# Substitutions in a minibinder against a bacterial peptidyl-prolyl cis-trans isomerase

The target was a bacterial peptidyl-prolyl cis-trans isomerase.

Target sequence: MKKIFFCLTLTLATLLTGCGGGSNNTPSGPTLLQTTDTLVGTGASAVAGNTLTVNYTGWLYDATAAQNHGKQFDSSVGRAPFSFKLGAGQVIAGWDQGMVGMKVGGKRTLIIPSALGYGSSGAGGGLIPPNAALVFDVELIAIQ

Starting minibinder sequence: SMNPEEAEEFIREMLKVNGKEFREELRGRRFSDEELRIINRRVYPYLGSKMLEYLLEYVKRELQ

Co-folded model of the target and the binder:
């Protein structure tokens, strides 16, 4: 039983190269939205049309950094939690797509490719460079 | 699928909760449209592109 993790880890490493079999020469930086629940909540599950209230911290993606945390560019810590309507285009597409199915009380890491963030335009005079991928840690506080 | 009235209400509520320092930064001087786009995206980096255009129009009308 406890050795199942060893076999699954090996299989997962092989499968992560997806487009080329044994190829591990993927470009640094994500090309697809990746979500990982770091804590599964026990409350209601988010769907499009819900108003979500969240805490978050956001970083530039850095392939060489722990948890891919590059430069932090924003956080709700020290401010009020943020509320938005899911799926309504009020937020970047990576949030609208990546938070579907989160449960209240849960925490999720979003690794957002630039196409679902700010694309080739970037943001903020270089705060978010062109073609930057993003990492957010999000906690779902409430659904309304 | 957000209409302009819904967008403006969202902006008013967002700025009521988290906008004091943003409003104070903008009140002290005038900014060009491009400077405003840079500031708005810096302060609210999670907003979608359409919402940022609504925020630009709101800021020009209400805070400049």
């Amino acid at each position: 039983m406890k050795k199942i993790f060893f076999c699954l880890t090996l299989t997962l490493a092989t499968l992560l190269t997806g487009c080329g079999g044994g190829s591990n020469n993927t470009p640094s930086g994500p090309t697809l939205l990746q979500t990982t629940d770091t804590l599964v909540g026990t409350g209601a599950s988010a769907v499009a049309g819900n108003t979500l209230t969240v805490n978050y911290t956001g970083w530039l993606y850095d392939a060489t950094a722990a948890q891919n945390h590059g430069k932090q560019f924003d956080s709700s810590v020290g401010r009020a939690p943020f509320s938005f309507k899911l799926g309504a285009g009020q937020v970047i597409a990576g949030w609208d797509q990546g938070m579907v199915g989160m449960k209240v009380g849960g925490k999720r890491t979003l690794i957002i490719p630039s196409a679902l963030g700010y694309g080739s335009s970037g943001a903020g005079g270089g705060l978010i460079p062109p073609n930057a991928a993003l990492v957010f840690d999000v906690e779902l506080i409430a659904i309304q | 699928s957000m209409n302009p009235e819904e967008a403006e209400e969202f902006i008013r509520e967002m700025l009521k909760v988290n906008g004091k320092e943003f409003r104070e930064e903008l009140r002290g001087r005038r900014f060009s449209d491009e400077e405003l786009r840079i500031i708005n995206r810096r302060v609210y980096p999670y907003l979608g592109s359409k919402m940022l255009e609504y925020l630009l129009e709101y800021v020009k009308r209400e805070l400049q």

All structures and binding effects described here were predicted by computer rather than measured.

## V43N/Y46Q

Mutant V43N/Y46Q behaved in the predictions as a greatly improved binder over the starting design, which had no reliable placement on the target. Binder loop residue Q46 hydrogen-bonded to the target's Y56, rested against its F82 and W95, and paired backbone to backbone with its I92. N43, in binder helix 2, only grazed target R79. These contacts suggested that Q46 mattered more, but neither substitution was tested alone. This mutant became the reference, the design to build on and compare against.

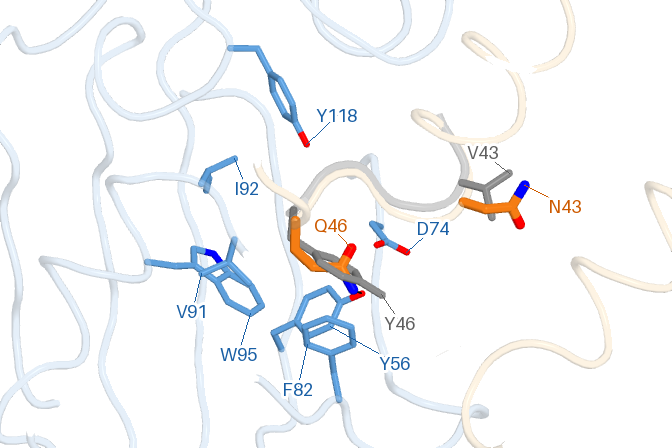
Y46Q and V43N, with old side chains in gray, new ones in orange, and target residues including Y56, F82, I92 and W95 in blue. Only one of the repeated predictions is pictured each time, with dashes for its possible hydrogen bonds; only those that persist from model to model count as bonds in the text.

## V17M/Q46L

With V17M/Q46L, predicted binding deteriorated sharply relative to the reference. V17, in binder helix 1, had only brushed target A80 and P81, while Q46 had been closely engaged. Leucine branches nearer the backbone than glutamine and cannot hydrogen-bond to target Y56 through its side chain. That may be why no dependable complex emerged, although M17 could also have been responsible.

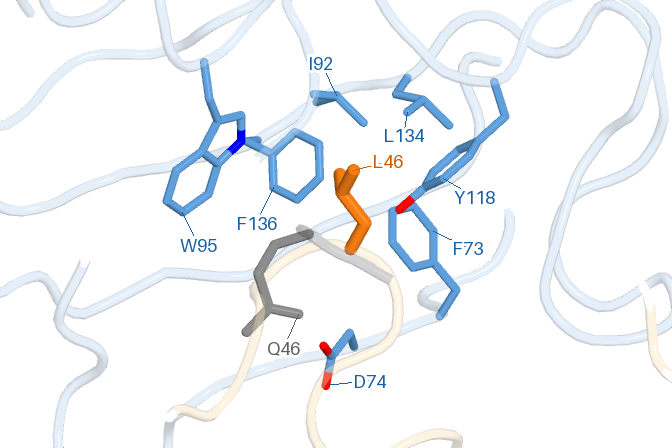
Q46L, shown with target residues including F73, D74, I92, W95 and Y118.

## L47A

Computationally, the binder carrying L47A bound far less favorably than the reference, and its position on the target became uncertain. Binder loop residue L47 had hydrogen-bonded to target Y118 through its backbone. Alanine has the same backbone atoms, so that contact did not explain the loss. Perhaps the leucine side chain helped hold the loop in shape.

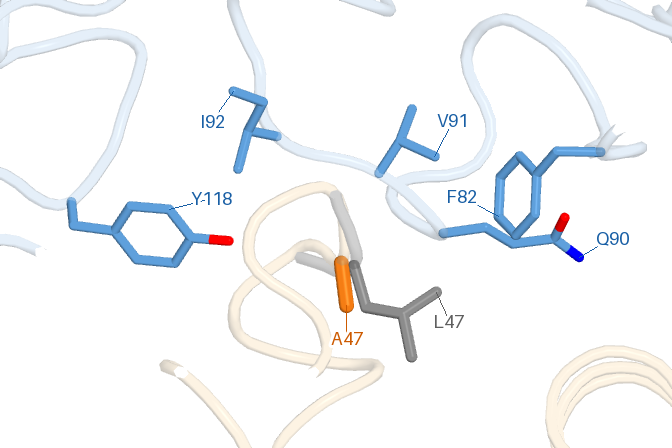
L47A among target residues F82, Q90, V91, I92 and Y118.

## G48V

Once G48V was made, recognition of the target was expected to deteriorate severely. G48, in the same binder loop, had formed a main-chain hydrogen bond with the backbone of target Q90, whereas the mutant found no convincing fit. Valine branches right beside the backbone, which probably made such a close approach difficult.

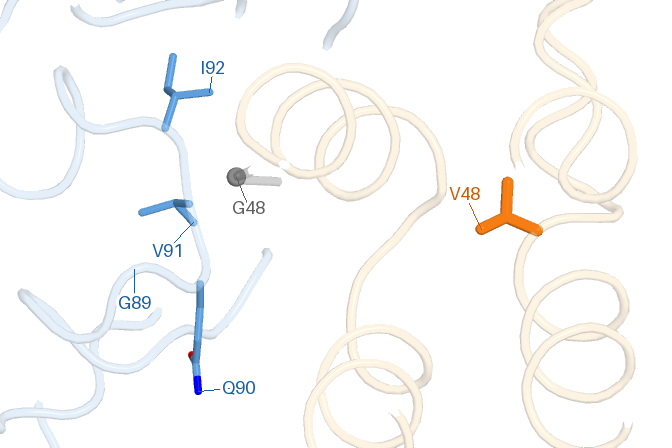
G48V laid onto the earlier design's pose, beside target G89, Q90, V91 and I92.

## R41N

Against the reference, R41N was predicted to leave the design a poorer binder. From binder helix 2, R41 had leaned on target A123 and hydrogen-bonded to the backbone of G122 in the same target loop. Asparagine kept the A123 contact but lost the bond without replacing it, a likely cause of the decline. New packing between binder Q46 and target Y56 did not compensate.

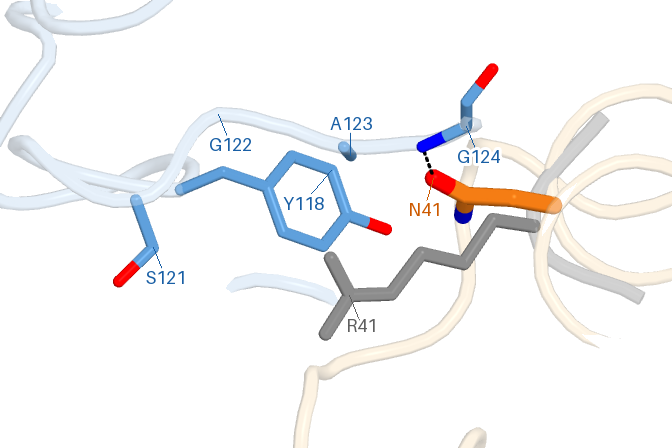
R41N beside target Y118, S121, G122, A123 and G124.

## Q46H

Mutant Q46H was modelled as a badly compromised binder. Yet histidine kept glutamine's hydrogen bond to target Y56, its contacts with target F82 and W95, and its backbone pairing with target I92. It even added packing against Y56. The contacts did not account for this result, though a rigid ring may suit these aromatic surroundings less well than a flexible chain.

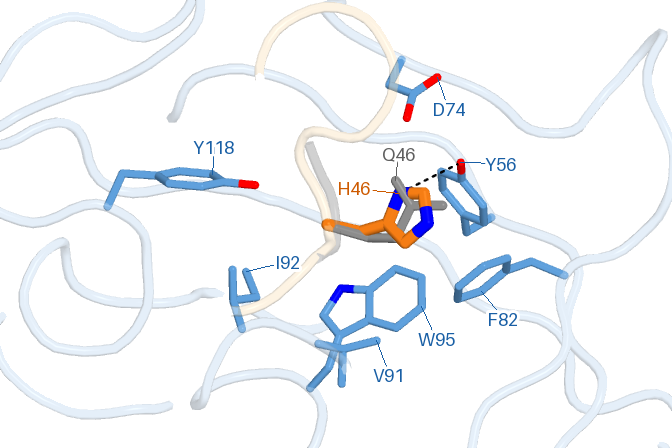
Q46H, shown with target residues including Y56, F82, I92 and W95.

## M51K

For M51K, computed binding fell steeply relative to the reference. M51, in binder helix 3, had lain against Q90 in a target loop, and with lysine there the binder could not be placed reliably. Both side chains are long and flexible, so the likelier problem was lysine's charge, which is costly to shield from water at an interface.

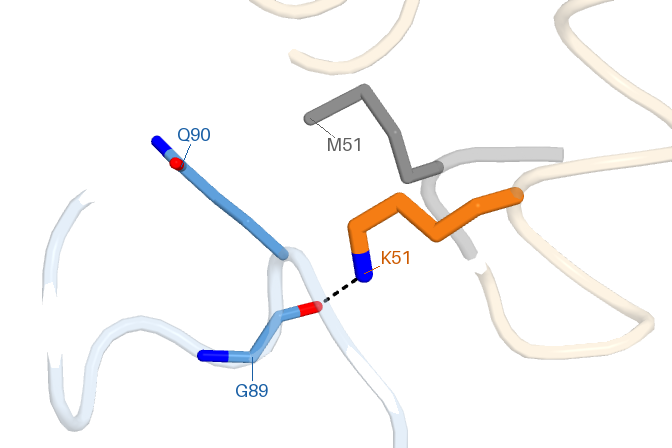
M51K next to target G89 and Q90.

## M2F/Q46M

In the calculations, the binder carrying M2F/Q46M bound comparably to the reference. Near the binder's N terminus, M2 had skimmed target A88, G89 and Q90, and F2 skimmed only A88 and G89. Binder M46 gave up the hydrogen bond to target Y56 but nestled against Y56, F82 and W95 and kept the backbone bond to I92. Binder E6 also gained a salt bridge to target K85.

Unless the other changes masked a loss, a flexible fit at position 46 seemed to matter more than the side-chain hydrogen bond. Neither substitution was carried forward.

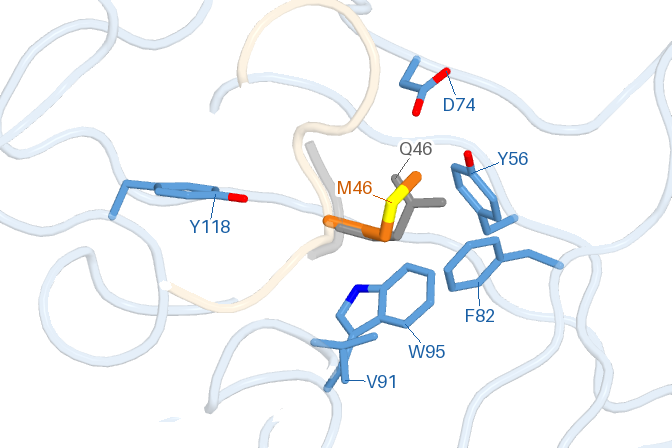
Q46M among target Y56, D74, F82, V91, W95 and Y118.

## M14Y

With M14Y in place, recognition of the target was predicted to be much worse. M14, in binder helix 1, had sat against F82 on a target strand, and the mutant yielded no trustworthy complex. Methionine can bend to follow an aromatic surface, while the larger, stiffer tyrosine may not have had room.

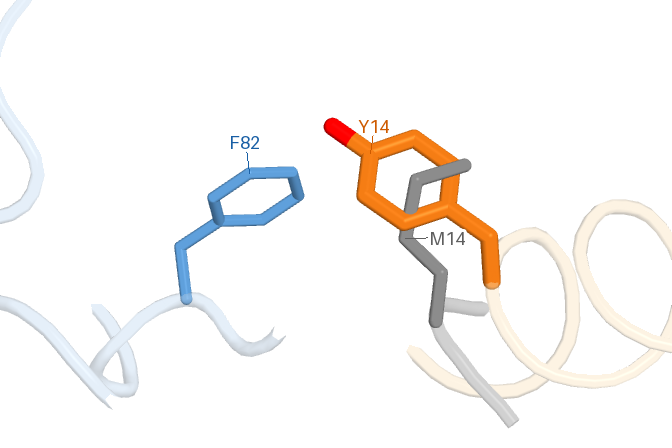
M14Y beside target F82.

## R41Y/M51Q

Compared with the reference, R41Y/M51Q was predicted to make a far poorer binder. Y41 lost arginine's hydrogen bond to target G122 but spread across target F73, Y118, A123, G124, L127 and I128. Q51 scarcely reached target Q90, where methionine had fitted closely. Elsewhere, binder M2 settled against target G89, and binder Q46 against target Y56.

Broader contact thus did not ensure a better design. The lost bond, the more polar residue at 51, or both could have been to blame.

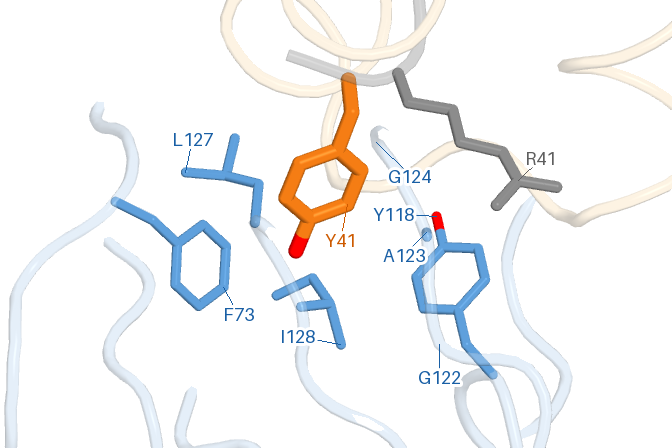
R41Y, shown with target residues including F73, Y118, A123, L127 and I128.

## M51G

Mutant M51G behaved computationally as a severely weakened binder, with no well-defined position on the target. Glycine removed the side chain that had met target Q90, and it may also have loosened binder helix 3. Together with the lysine and glutamine mutants, this pointed to a need for a substantial nonpolar side chain here.

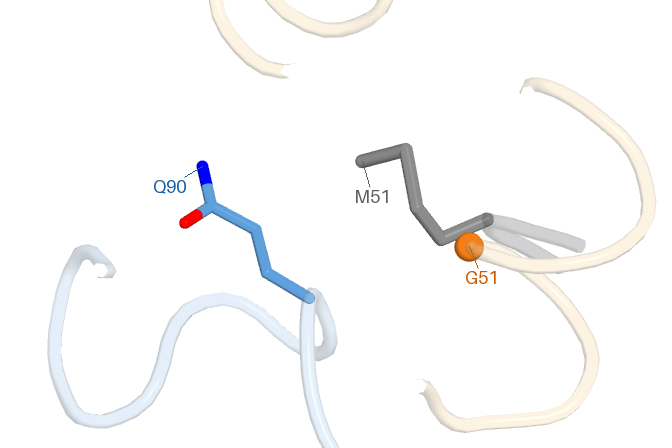
M51G next to target Q90.

## R41S

For R41S, predicted binding improved greatly relative to the reference, which was still V43N/Y46Q. Serine kept the contact with target A123 and exchanged arginine's hydrogen bond to the backbone of target G122 for one to that of G124. Binder R42 also came to rest on target L127.

A short hydroxyl side chain may have let helix 2 sit snugly against this glycine-rich target loop while still bonding to its backbone, a bond that asparagine and tyrosine had lacked. R41S joined the reference.

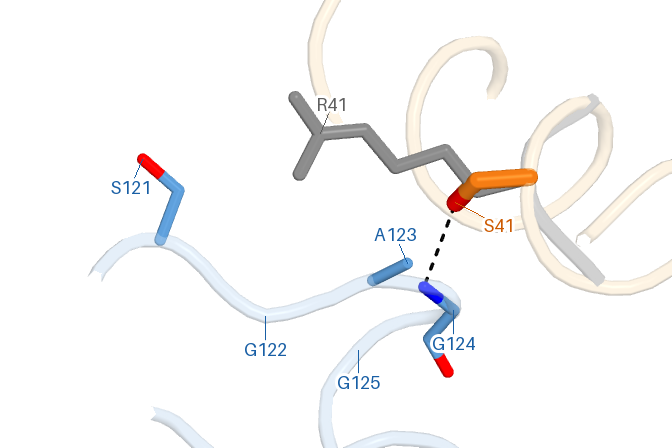
R41S beside target S121, G122, A123, G124 and G125.

## G48S

Computationally, the binder carrying G48S bound more favorably than the updated reference. Serine preserved glycine's backbone pairing with target Q90, added a hydrogen bond to the backbone of target G89, and tucked against target V91. Given the valine result, the site apparently had room for a small, unbranched side chain and offered a partner for its hydroxyl. G48S was added to the reference.

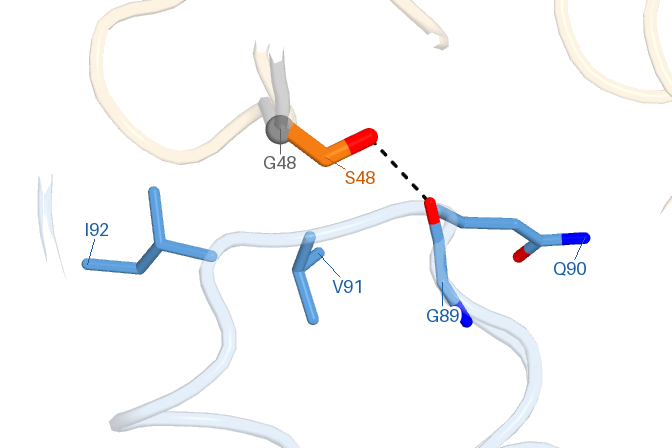
G48S among target G89, Q90, V91 and I92.

## L47W

When L47W was introduced, modelled recognition of the target deteriorated drastically. The leucine's backbone had bonded to target Y118, but tryptophan left no credible bound arrangement to inspect. Since both a much smaller and a much larger residue had fared poorly, the binder loop seemed to depend on a side chain of about leucine's size and shape.

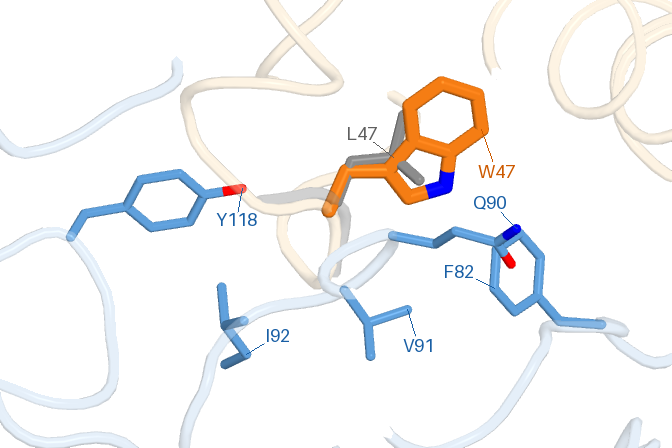
L47W laid onto the earlier design's pose, with target F82, Q90, V91, I92 and Y118.

## S49D

Against the reference, S49D was predicted to give a much weaker binder, and its placement became unreliable. S49, at the start of binder helix 3, had made only glancing contact with target Y118, too little to explain so large an effect. One possibility was that aspartate put a negative charge near the interface with nothing to balance it.

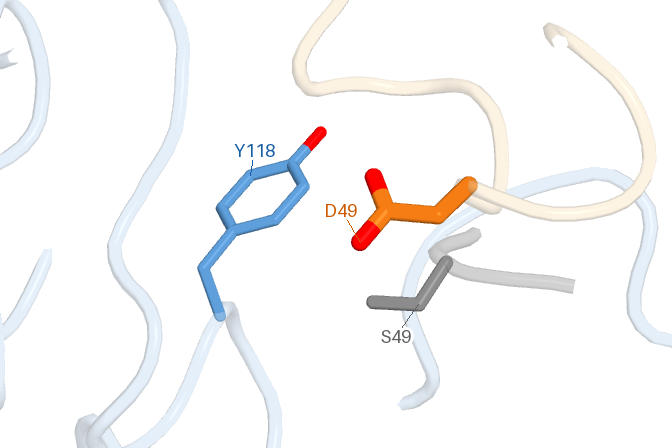
S49D next to target Y118.

## F10S

Mutant F10S behaved in the predictions as a compromised binder relative to the reference. F10, in binder helix 1, had pressed against target F82, F84 and Q90, whereas serine offered only a hydrogen bond to Q90. Binder M2 gained packing with target G89, and binder E6 a salt bridge to target K85. These gains apparently could not replace a ring covering the target's aromatic surface, and F10 was retained.

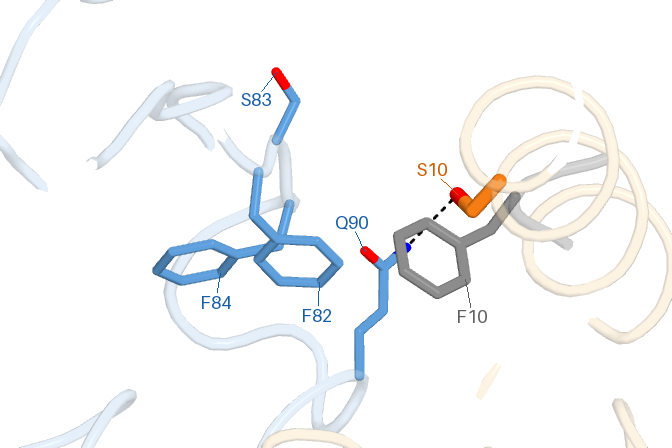
F10S beside target F82, S83, F84 and Q90.

## What this target wants from a binder

The best design overall was V43N/Y46Q/R41S/G48S, which was predicted to bind far better than the start and had a confidently modelled interface.

Its sequence: SMNPEEAEEFIREMLKVNGKEFREELRGRRFSDEELRIINSRNYPQLSSKMLEYLLEYVKRELQ

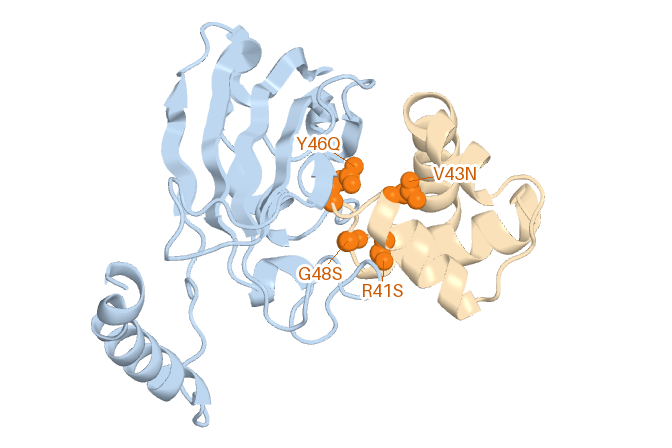
The whole final complex, with the target in pale blue, the binder in pale orange, and side chains that differ from the start as orange spheres.

The predictions favored an interface centered on binder loop 45–48. P45 lay against target F73 and D74, and the loop's backbone hydrogen-bonded to target Q90, I92 and Y118. Position 46 did best with a slender, flexible side chain among target Y56, F82 and W95: glutamine, or methionine in a double mutant. Leucine was preferred at 47, and the small, polar serine at 48.

The binder's helices supplied the surrounding contacts. In helix 1, aromatic F10 and pliable M14 covered target F82, while N18 bonded to the backbone of target A80 and P81. In helix 2, the predictions favored serine at 41 for bonding to the target's backbone, flanked by I38 on target G125 and R42 on target L127. In helix 3, nonpolar M51 and L52 met target Q90 and Y118, respectively. Binder positions 18, 38, 42, 45 and 52 were never varied, so their preferences remained untested.

The predictions argued against histidine at binder position 46 and, less certainly, tyrosine or leucine there. They also disfavored valine at 48, large size changes at 47, tyrosine at 14, serine at 10, asparagine at 41, aspartate at 49, and lysine or glycine at 51. Overall, they favored keeping the close-fitting nonpolar contacts and using small hydroxyl side chains where the backbone of a target loop lay within reach.